Nanobody variants against a rosid MI domain-containing protein

This site on an MI domain-containing protein from rosids poses a problem of mixed chemistry. Its helices expose leucine, isoleucine and methionine side chains right beside glutamates and an arginine, so a binder has to cover greasy surface without burying charged groups that have no partner. The binder here is a nanobody (VHH). All structures and binding effects are computed, not measured.

Target sequence: MAKGFSRVDQDAFKGGSDRIGGDLPRYKKDTVTIIQEYFLSDDILELIRSLENLGSLEYNSVFLKKLITLAMDRKNKEKEMASVLLSALHMEMFSTEDFINGFIMLLEST

Starting nanobody: QLQLVESGGGLVQPGGSLRLSCEASGFPFGALYMGWYRQAPGKQRELVAYIDLVDTTNYADSVKGRFTISRDNAKNTVYLQMNSLRPEDTAIYYCAKLKGGYPDPIPSYWGKGTPVTVSS

Computed backbone of the complex, before any changes:
């Protein structure tokens, strides 16, 4: 029996705005890009649209942790932008549970 | 303060039309994920239509093809165009602010409502 089937790299996401679950490493990479673009553009609505198109509700707390972590290393302008974005996400997309879990994750990572 | 203010309700004959408006104030980004609900006398409040963060619209089966939800972001206003009205559309119509990112709409703020009566 043949050995060593070639492994196909993960390219499994279907196109469009409705994604069914994703792998966490790709989600983390995509969210870094989304957050960095937001710090350059100050465009909350575009960030929200990009995040909605990812469609990975199970990772909302991961996004919150990443946002705060990236903002901690930035200047006061971007820290303020992150604060405004947190408020917008709470109002528009994320549950209070998502925020609680995101803060717990942040505290656990020191 | 956060407010949703509906207007445009009234008395109309069967087959007539009304356009409801909902102006959102105090929401930093205006009327993003929004919906219209209605409550007829003696019934539970039911979802009529909603518009999500990426402008996708959804309708209850009972109103598909007759009602249209739309948004004007410059005015922070959501509209419900109601055509071919029937007596069973009689209700108080409520605007609601929704949260996105969930399979089903989650209302978080409500307006006071605007009454609609469809009667000959």
């Amino acid at each position: 029996m043949a050995k060593g089937f070639s492994r196909v790299d993960q390219d499994a996401f279907k196109g469009g705005s409705d994604r069914i679950g994703g792998d966490l490493p790709r989600y983390k990479k995509d969210t870094v890009t989304i957050i960095q673009e937001y710090f350059l553009s100050d465009d909350i609505l575009e960030l929200i649209r990009s995040l909605e198109n990812l469609g990975s509700l199970e990772y909302n707390s991961v996004f919150l942790k990443k946002l705060i972590t990236l903002a901690m290393d930035r200047k006061n302008k971007e820290k303020e932008m992150a604060s405004v974005l947190l408020s917008a996400l709470h109002m528009e997309m994320f549950s209070t549970e998502d925020f609680i879990n995101g803060f717990i994750m942040l505290l656990e990572s020191t | 303060q956060l407010q949703l203010v509906e207007s445009g309700g009234g008395l109309v004959q069967p087959g007539g039309s009304l356009r409801l408006s909902c102006e959102a104030s105090g929401f930093p980004f205006g009327a993003l994920y929004m919906g219209w609900y209605r409550q007829a006398p003696g019934k539970q409040r039911e979802l009529v239509a909603y518009i999500d963060l990426v402008d996708t619209t959804n309708y209850a089966d009972s109103v598909k093809g007759r009602f249209t939800i739309s948004r004007d972001n410059a005015k922070n206003t959501v509209y419900l165009q109601m055509n071919s009205l029937r007596p069973e559309d009689t209700a108080i119509y409520y605007c609601a602010k929704l949260k996105g990112g969930y399979p089903d709409p989650i209302p978080s703020y409500w307006g006071k409502g605007t009454p609609v009566t469809v009667s000959s």

Numbering is sequential along each chain and follows no antibody scheme. Residues belong to the nanobody unless marked as the target's. At the start, CDR1 lies against target I44, L45, A88, M91 and E92, while CDR2 meets target I48, R49 and M93. In CDR3, K97 forms a salt bridge with target E92, and K99 hydrogen-bonds to the target backbone. Each mutant is made from, and compared with, the best design so far, called the incumbent.

The first mutant carries L53F, at a CDR2 leucine that rests against target I48 and M93. This replacement is predicted to strengthen binding, and the mutant becomes the incumbent. The phenylalanine lies across target L45, I48 and R49, and Y33 gains a hydrogen bond to target E52, although Y102 loses its bond to the backbone of target S95. The broad ring probably covers this helix face better than leucine does.

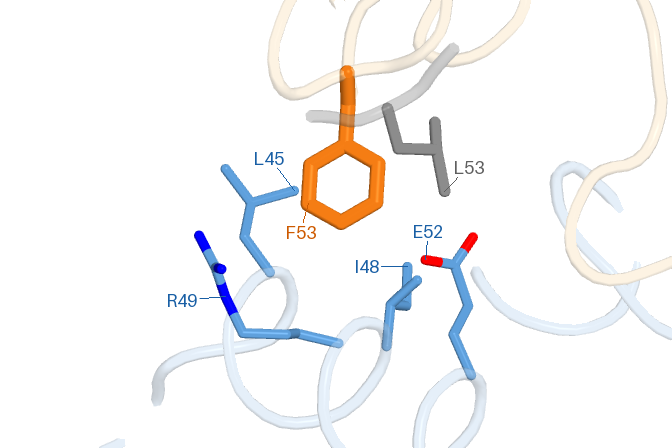
L53F beside target L45, I48, R49 and E52, with the old binder laid onto the new pose, the old side chain in gray, the new one in orange and target residues in blue. In every panel, a dashed line is a polar contact in that particular model; the text goes by what most predictions agree on, which may be fewer bonds.

The next mutant combines F29Y in CDR1, D52T in CDR2 and D104I in CDR3. F29 touches target I44, V84, S87 and A88, while neither aspartate has a steady contact. With these replacements, the modelled association improves, and all three are carried forward. In a shifted pose, Y29 meets target I44, A88 and E92, T52 grazes target E52, and I104 reaches target Q10 and F13. Shedding negative charge near an acidic surface may help, as may the new hydrophobic contact, but the contributions cannot be separated.

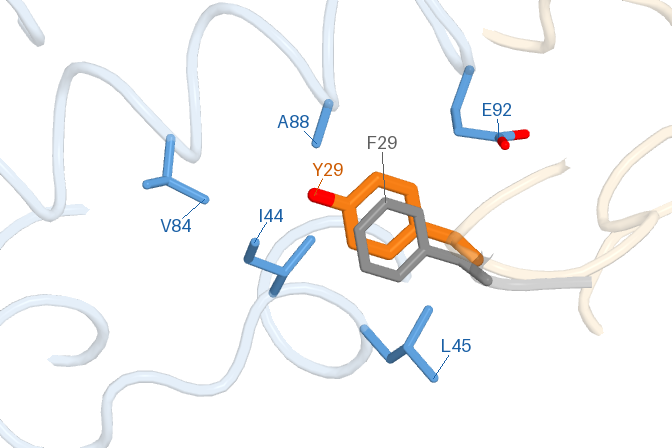
F29Y among target I44, L45, V84, A88 and E92, with the old binder laid onto the new pose.

L32T and Y102L change a CDR1 leucine that contacts target L45 and E92, and a CDR3 tyrosine that now lies against target F94 and hydrogen-bonds to target R19, S95 and D98. Swapping them in is expected to leave a weaker binder, so the incumbent stays. The pose moves, both new side chains make only glancing contact, and Y33 loses its hydrogen bond to target E52. Threonine likely offers too little hydrophobic reach, and leucine cannot reproduce tyrosine's side-chain hydrogen bonding.

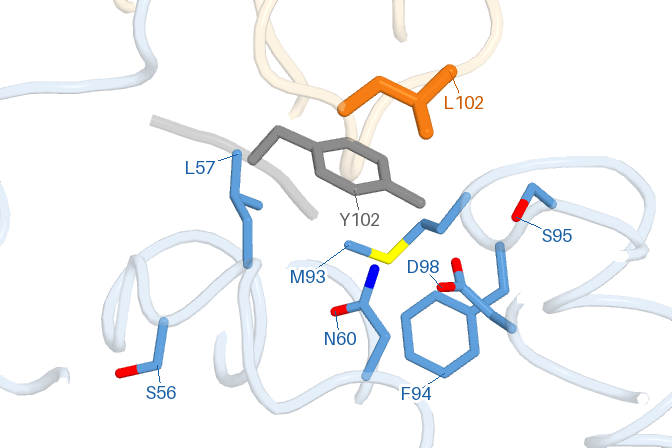
Y102L with nearby target residues, including L57, M93, F94, S95 and D98.

L32N alters the same leucine beside target L45 and E92, and comes with P107W, at a CDR3 proline touching target F5. The pair seems to hurt predicted binding and is set aside. As the pose shifts, N32 only brushes target L45 and R49, and W107 only brushes target F5 and S6. A short polar residue again looks ill suited to position 32, though the tryptophan may share the cost.

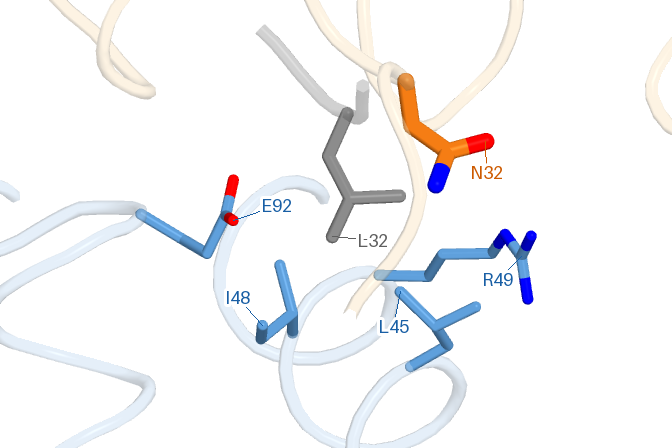
L32N beside target L45, I48, R49 and E92.

Another mutant joins N58M in CDR2 to K99M and Y102L in CDR3. N58 touches target F13, K99 bonds to the backbone of target H90 and F94, and Y102 bonds to target R19, S95 and D98. Introduced into the incumbent, these replacements produce a large loss in computed binding. The pose changes and M58 still meets target F13, but M99 retains only packing against target F94, and L102 makes faint contact. The likely cause is lost hydrogen bonding, since methionine cannot donate to backbone carbonyls as lysine does and leucine lacks a hydroxyl.

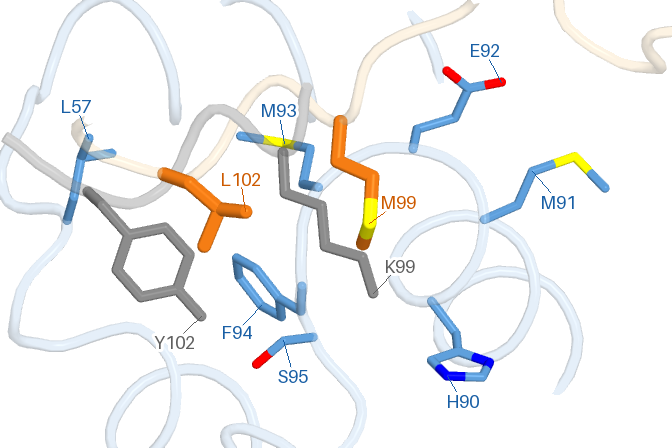
K99M and Y102L beside target L57 and the stretch from H90 to S95.

I106P replaces a CDR3 isoleucine that only skims target Q10 and S95. It is predicted to weaken binding and is not kept. P106 just reaches target M1, and in the altered pose L47 and N58 leave target F13 while Y33 leaves target M93. Proline restricts the backbone, so it may reshape the loop and disturb contacts well beyond its own.

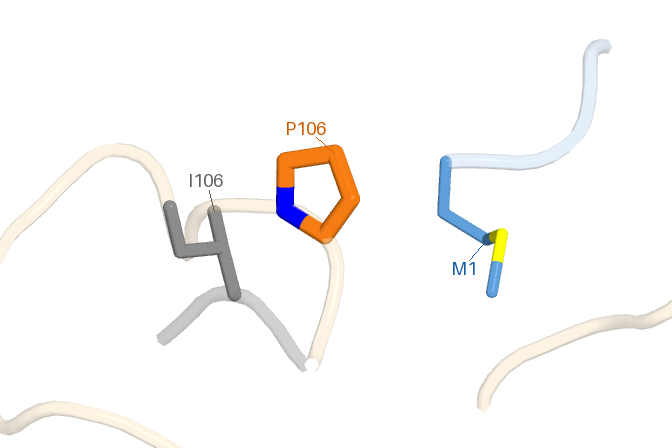
I106P near target M1, with the old binder laid onto the new pose.

K97N, P103T and Y109W all fall in CDR3. K97 makes the salt bridge to target E92, P103 touches target L57 and bonds through its backbone to target S17, and Y109 grazes target M91. With this set, the modelled association deteriorates sharply. Neither N97 nor W109 holds a steady contact, and T103 scarcely reaches target L57. Asparagine is short and neutral, which makes the missing salt bridge a plausible cause, although no mutant tests it alone.

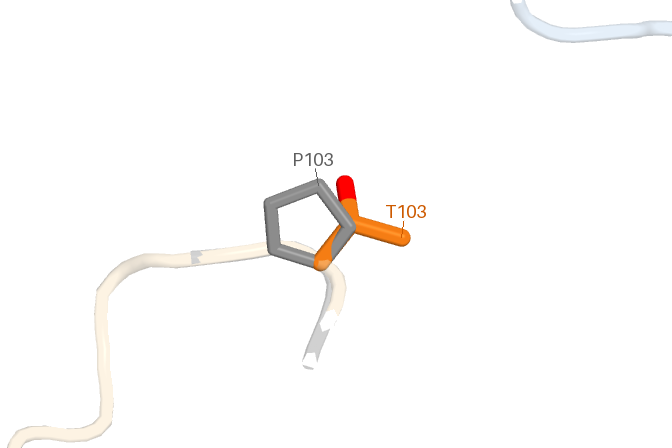
P103T, with the old binder laid onto the new pose.

Y29F and Y102S replace the tyrosine against target I44, A88 and E92, and the tyrosine bonded to target R19, S95 and D98. The swap leaves a weaker predicted binder. F29 keeps the same partners, but S102 merely skims target L57, and I104 comes away from target Q10 and F13 as the pose shifts. The contacts point more toward position 102, where serine offers a hydroxyl without the ring that gives it reach.

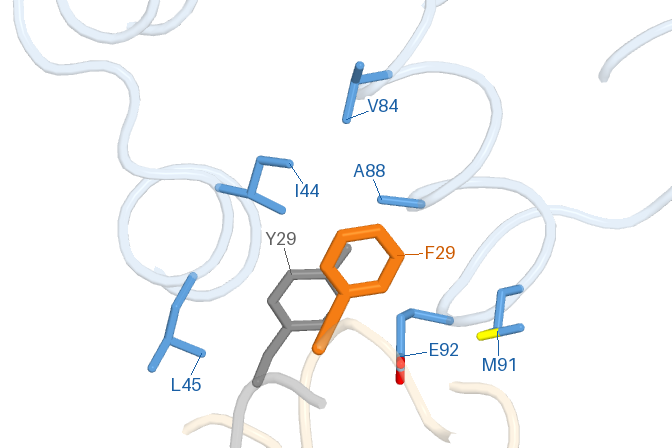
Y29F among target I44, L45, V84, A88, M91 and E92.

Y29I, Y33G and K99D come next. Y29 covers target I44, A88 and E92, its CDR1 neighbor Y33 bonds to target E52 and touches target M93, and K99 bonds to the target backbone beside target E92. Together the replacements seem to hurt predicted binding severely. The mutant cannot be placed reliably on the target, so its contacts are unknown. On chemical grounds, removing two aromatic rings and putting an acid near a glutamate could each be costly.

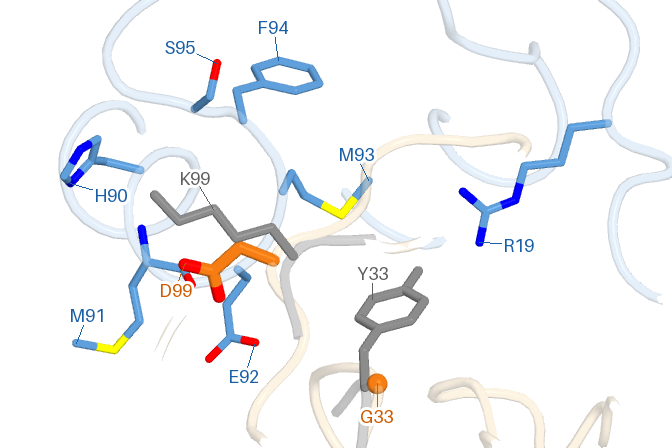
K99D and Y33G near target R19 and H90 to S95, with the mutant laid onto the earlier design's pose.

G30H adds a side chain to a CDR1 glycine in marginal contact with target E92. Introduced into the incumbent, it produces a large loss in modelled binding. The histidine itself hardly engages target E92. New contacts appear elsewhere, including a backbone hydrogen bond from L32 to that glutamate, but P28 leaves target M91 and Y29 leaves target I44 and A88. Glycine probably permits a loop shape that seats its neighbors on the hydrophobic patch.

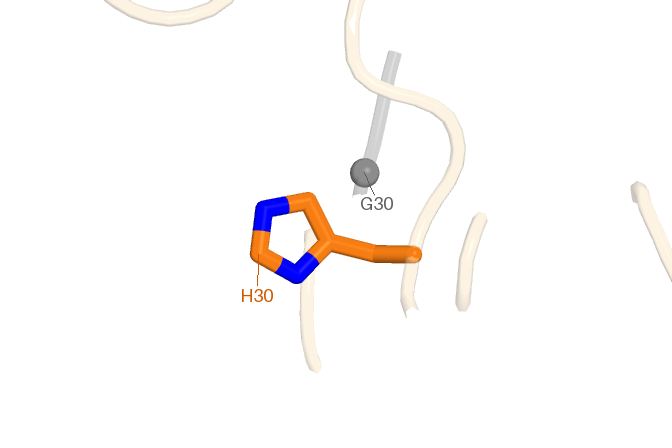
Close-up of G30H in the nanobody.

A31N, at a CDR1 position with no steady contact, is combined with Y102S and P103T. Y102 bonds to target R19, S95 and D98, and P103 meets target S17 and L57. The combination is predicted to weaken binding. N31 finds no steady partner, S102 and T103 only graze target L57, and I104 loses target F13. As in the other mutants lacking Y102, a loosened CDR3 is a reasonable explanation.

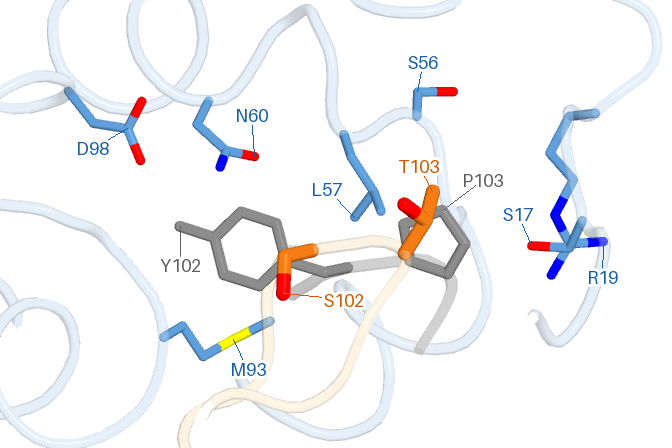
Y102S and P103T with nearby target residues, including S17, R19, L57 and D98.

Y33R, V54I and G100E span all three CDRs. Y33 contacts target E52 and M93, V54 brushes target R49, and G100 shares a backbone hydrogen bond with target E92. With these replacements, the computed association deteriorates. In a shifted pose, R33 forms a salt bridge with target E52 and I54 also contacts it, but E100 brings a negative charge close to that same glutamate. Repulsion may offset the new bridge, and L47, Y50 and N58 also lose target F13.

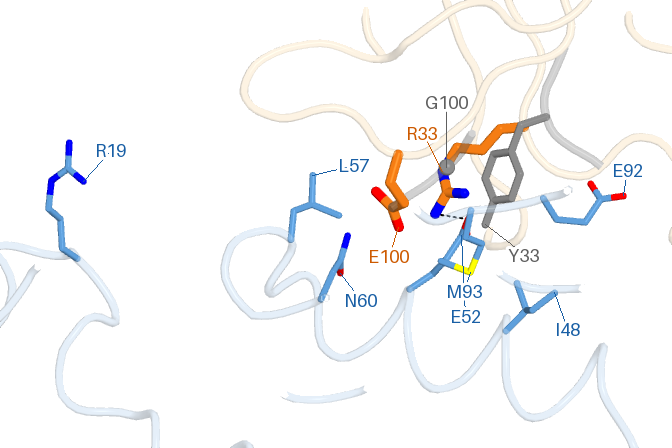
Y33R and G100E among target residues including I48, E52, L57, E92 and M93.

Y29F returns alongside T52S, changing the ring against target I44, A88 and E92 and the threonine that grazes target E52. Swapping in the pair is expected to give a weaker binder. F29 lies against target I44, V84, S87, A88 and M91 but no longer target E92, and S52 has no steady contact. The tyrosine hydroxyl or the threonine methyl may help position the loops, but with F29 still well packed, the contacts do not clearly explain the result.

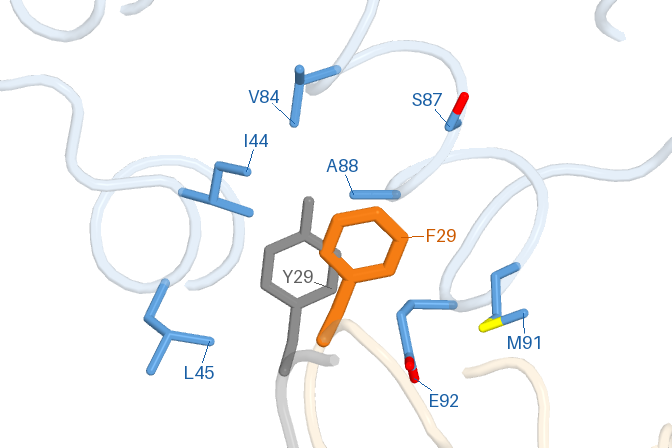
Y29F among target I44, L45, V84, S87, A88, M91 and E92.

G101L and P107V both alter CDR3, where the G101 backbone bonds to target N60 and M93 and P107 touches target F5. The pair seems to help predicted binding, and this mutant becomes the incumbent. L101 only skims target L57 and M93, and V107 has no steady contact. The pose shifts, however, so that Y29 gains target M91, Y33 gains target I48 and T52 hydrogen-bonds to target E52, while L47, N58 and A60 release target F13. The benefit is probably indirect, with a changed CDR3 letting the other loops settle onto the helices.

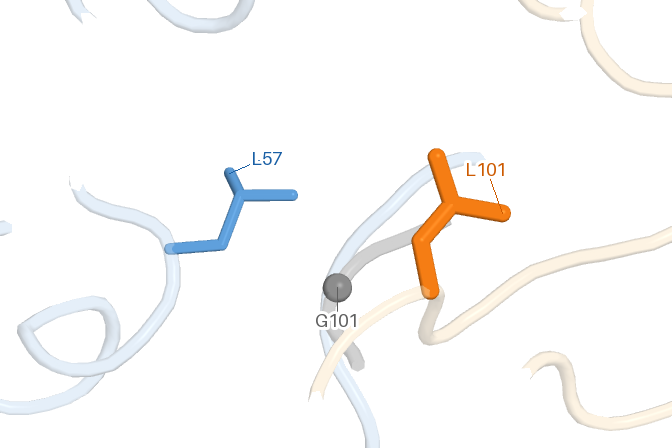
G101L near target L57, with the old binder laid onto the new pose.

T52L, G100F and L101W enlarge three residues. T52 bonds to target E52, G100 now pairs with the backbone of target M93, and L101 lightly touches target L57 and M93. Introduced into the incumbent, they produce a loss in computed binding. The pose moves, with F100 against target E52, L57 and M93 and W101 against target S95 and D98. L52 touches target E52 without the hydrogen bond, and Y33 loses target M93. Crowding a carboxylate with nonpolar groups may cost more than the added packing returns.

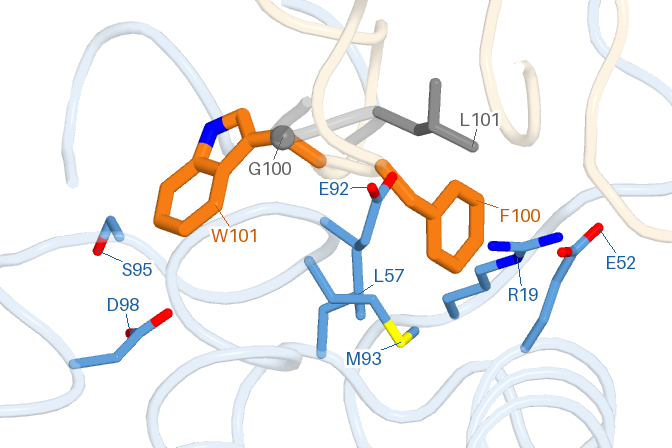
G100F and L101W near target E52, L57, M93, S95 and D98, with the old binder laid onto the new pose.

F53I replaces the ring lying across target L45, I48 and R49, and L101G removes the side chain skimming target L57 and M93. The pair is predicted to weaken binding and is not kept. In the shifted pose, I53 contacts target I48, R49 and E52 but misses target L45, while G101 makes only light contact. T52 and V54 also lose their hydrogen bonds to target E52. This fits a preference for an aromatic ring at 53, although a more flexible CDR3 could contribute.

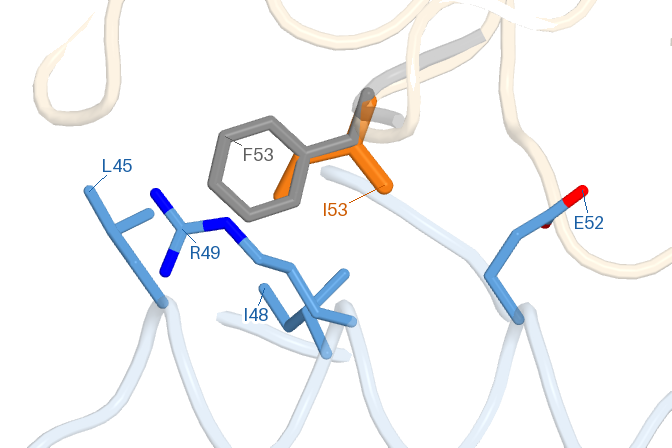
F53I beside target L45, I48, R49 and E52, with the old binder laid onto the new pose.

The best design overall carries F29Y, D52T, L53F, G101L, D104I and P107V. Its predicted binding is far better than that of the starting nanobody, and its interface is modelled with moderate confidence.

Final nanobody: QLQLVESGGGLVQPGGSLRLSCEASGFPYGALYMGWYRQAPGKQRELVAYITFVDTTNYADSVKGRFTISRDNAKNTVYLQMNSLRPEDTAIYYCAKLKGLYPIPIVSYWGKGTPVTVSS

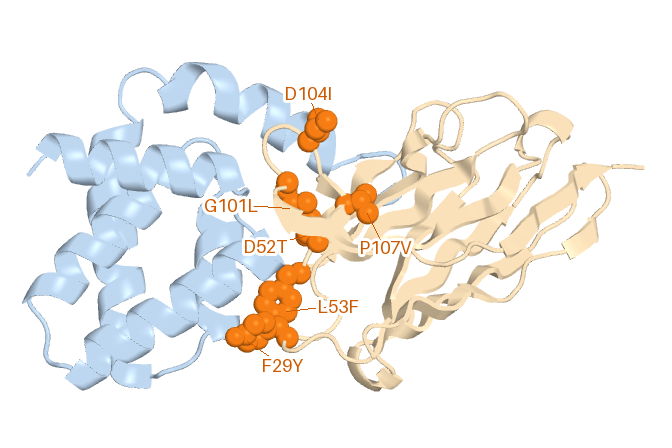
The whole final complex, with the target in pale blue, the nanobody in pale orange and the side chains that differ from the start as orange spheres.

The predictions favor a binder that covers the target's hydrophobic helix surfaces while giving its glutamates polar partners. Cover comes from tyrosine at 29 over target I44, L45, A88 and M91, leucine at 32 against target L45 and I48, and phenylalanine at 53 across target L45, I48 and R49. Of the retained replacements, only L53F is tested alone. Target E52 is paired with Y33, T52 and the backbone of V54. Lysine at 97 supplies the salt bridge to target E92, and lysine at 99 bonds to the backbone of target H90. Tyrosine appears preferable to leucine or serine at 102, though that evidence comes from combined replacements, and in the final pose it rests against target L57 and E58.

The predictions also favor attention to loop shape: keeping glycine at 30 and probably at 100, retaining L101 and V107 together, and avoiding proline at 106. With the caution due to grouped replacements, they argue against short polar residues at 32, loss of either lysine, and acidic or bulky nonpolar side chains at 52 and 100, close to target E52.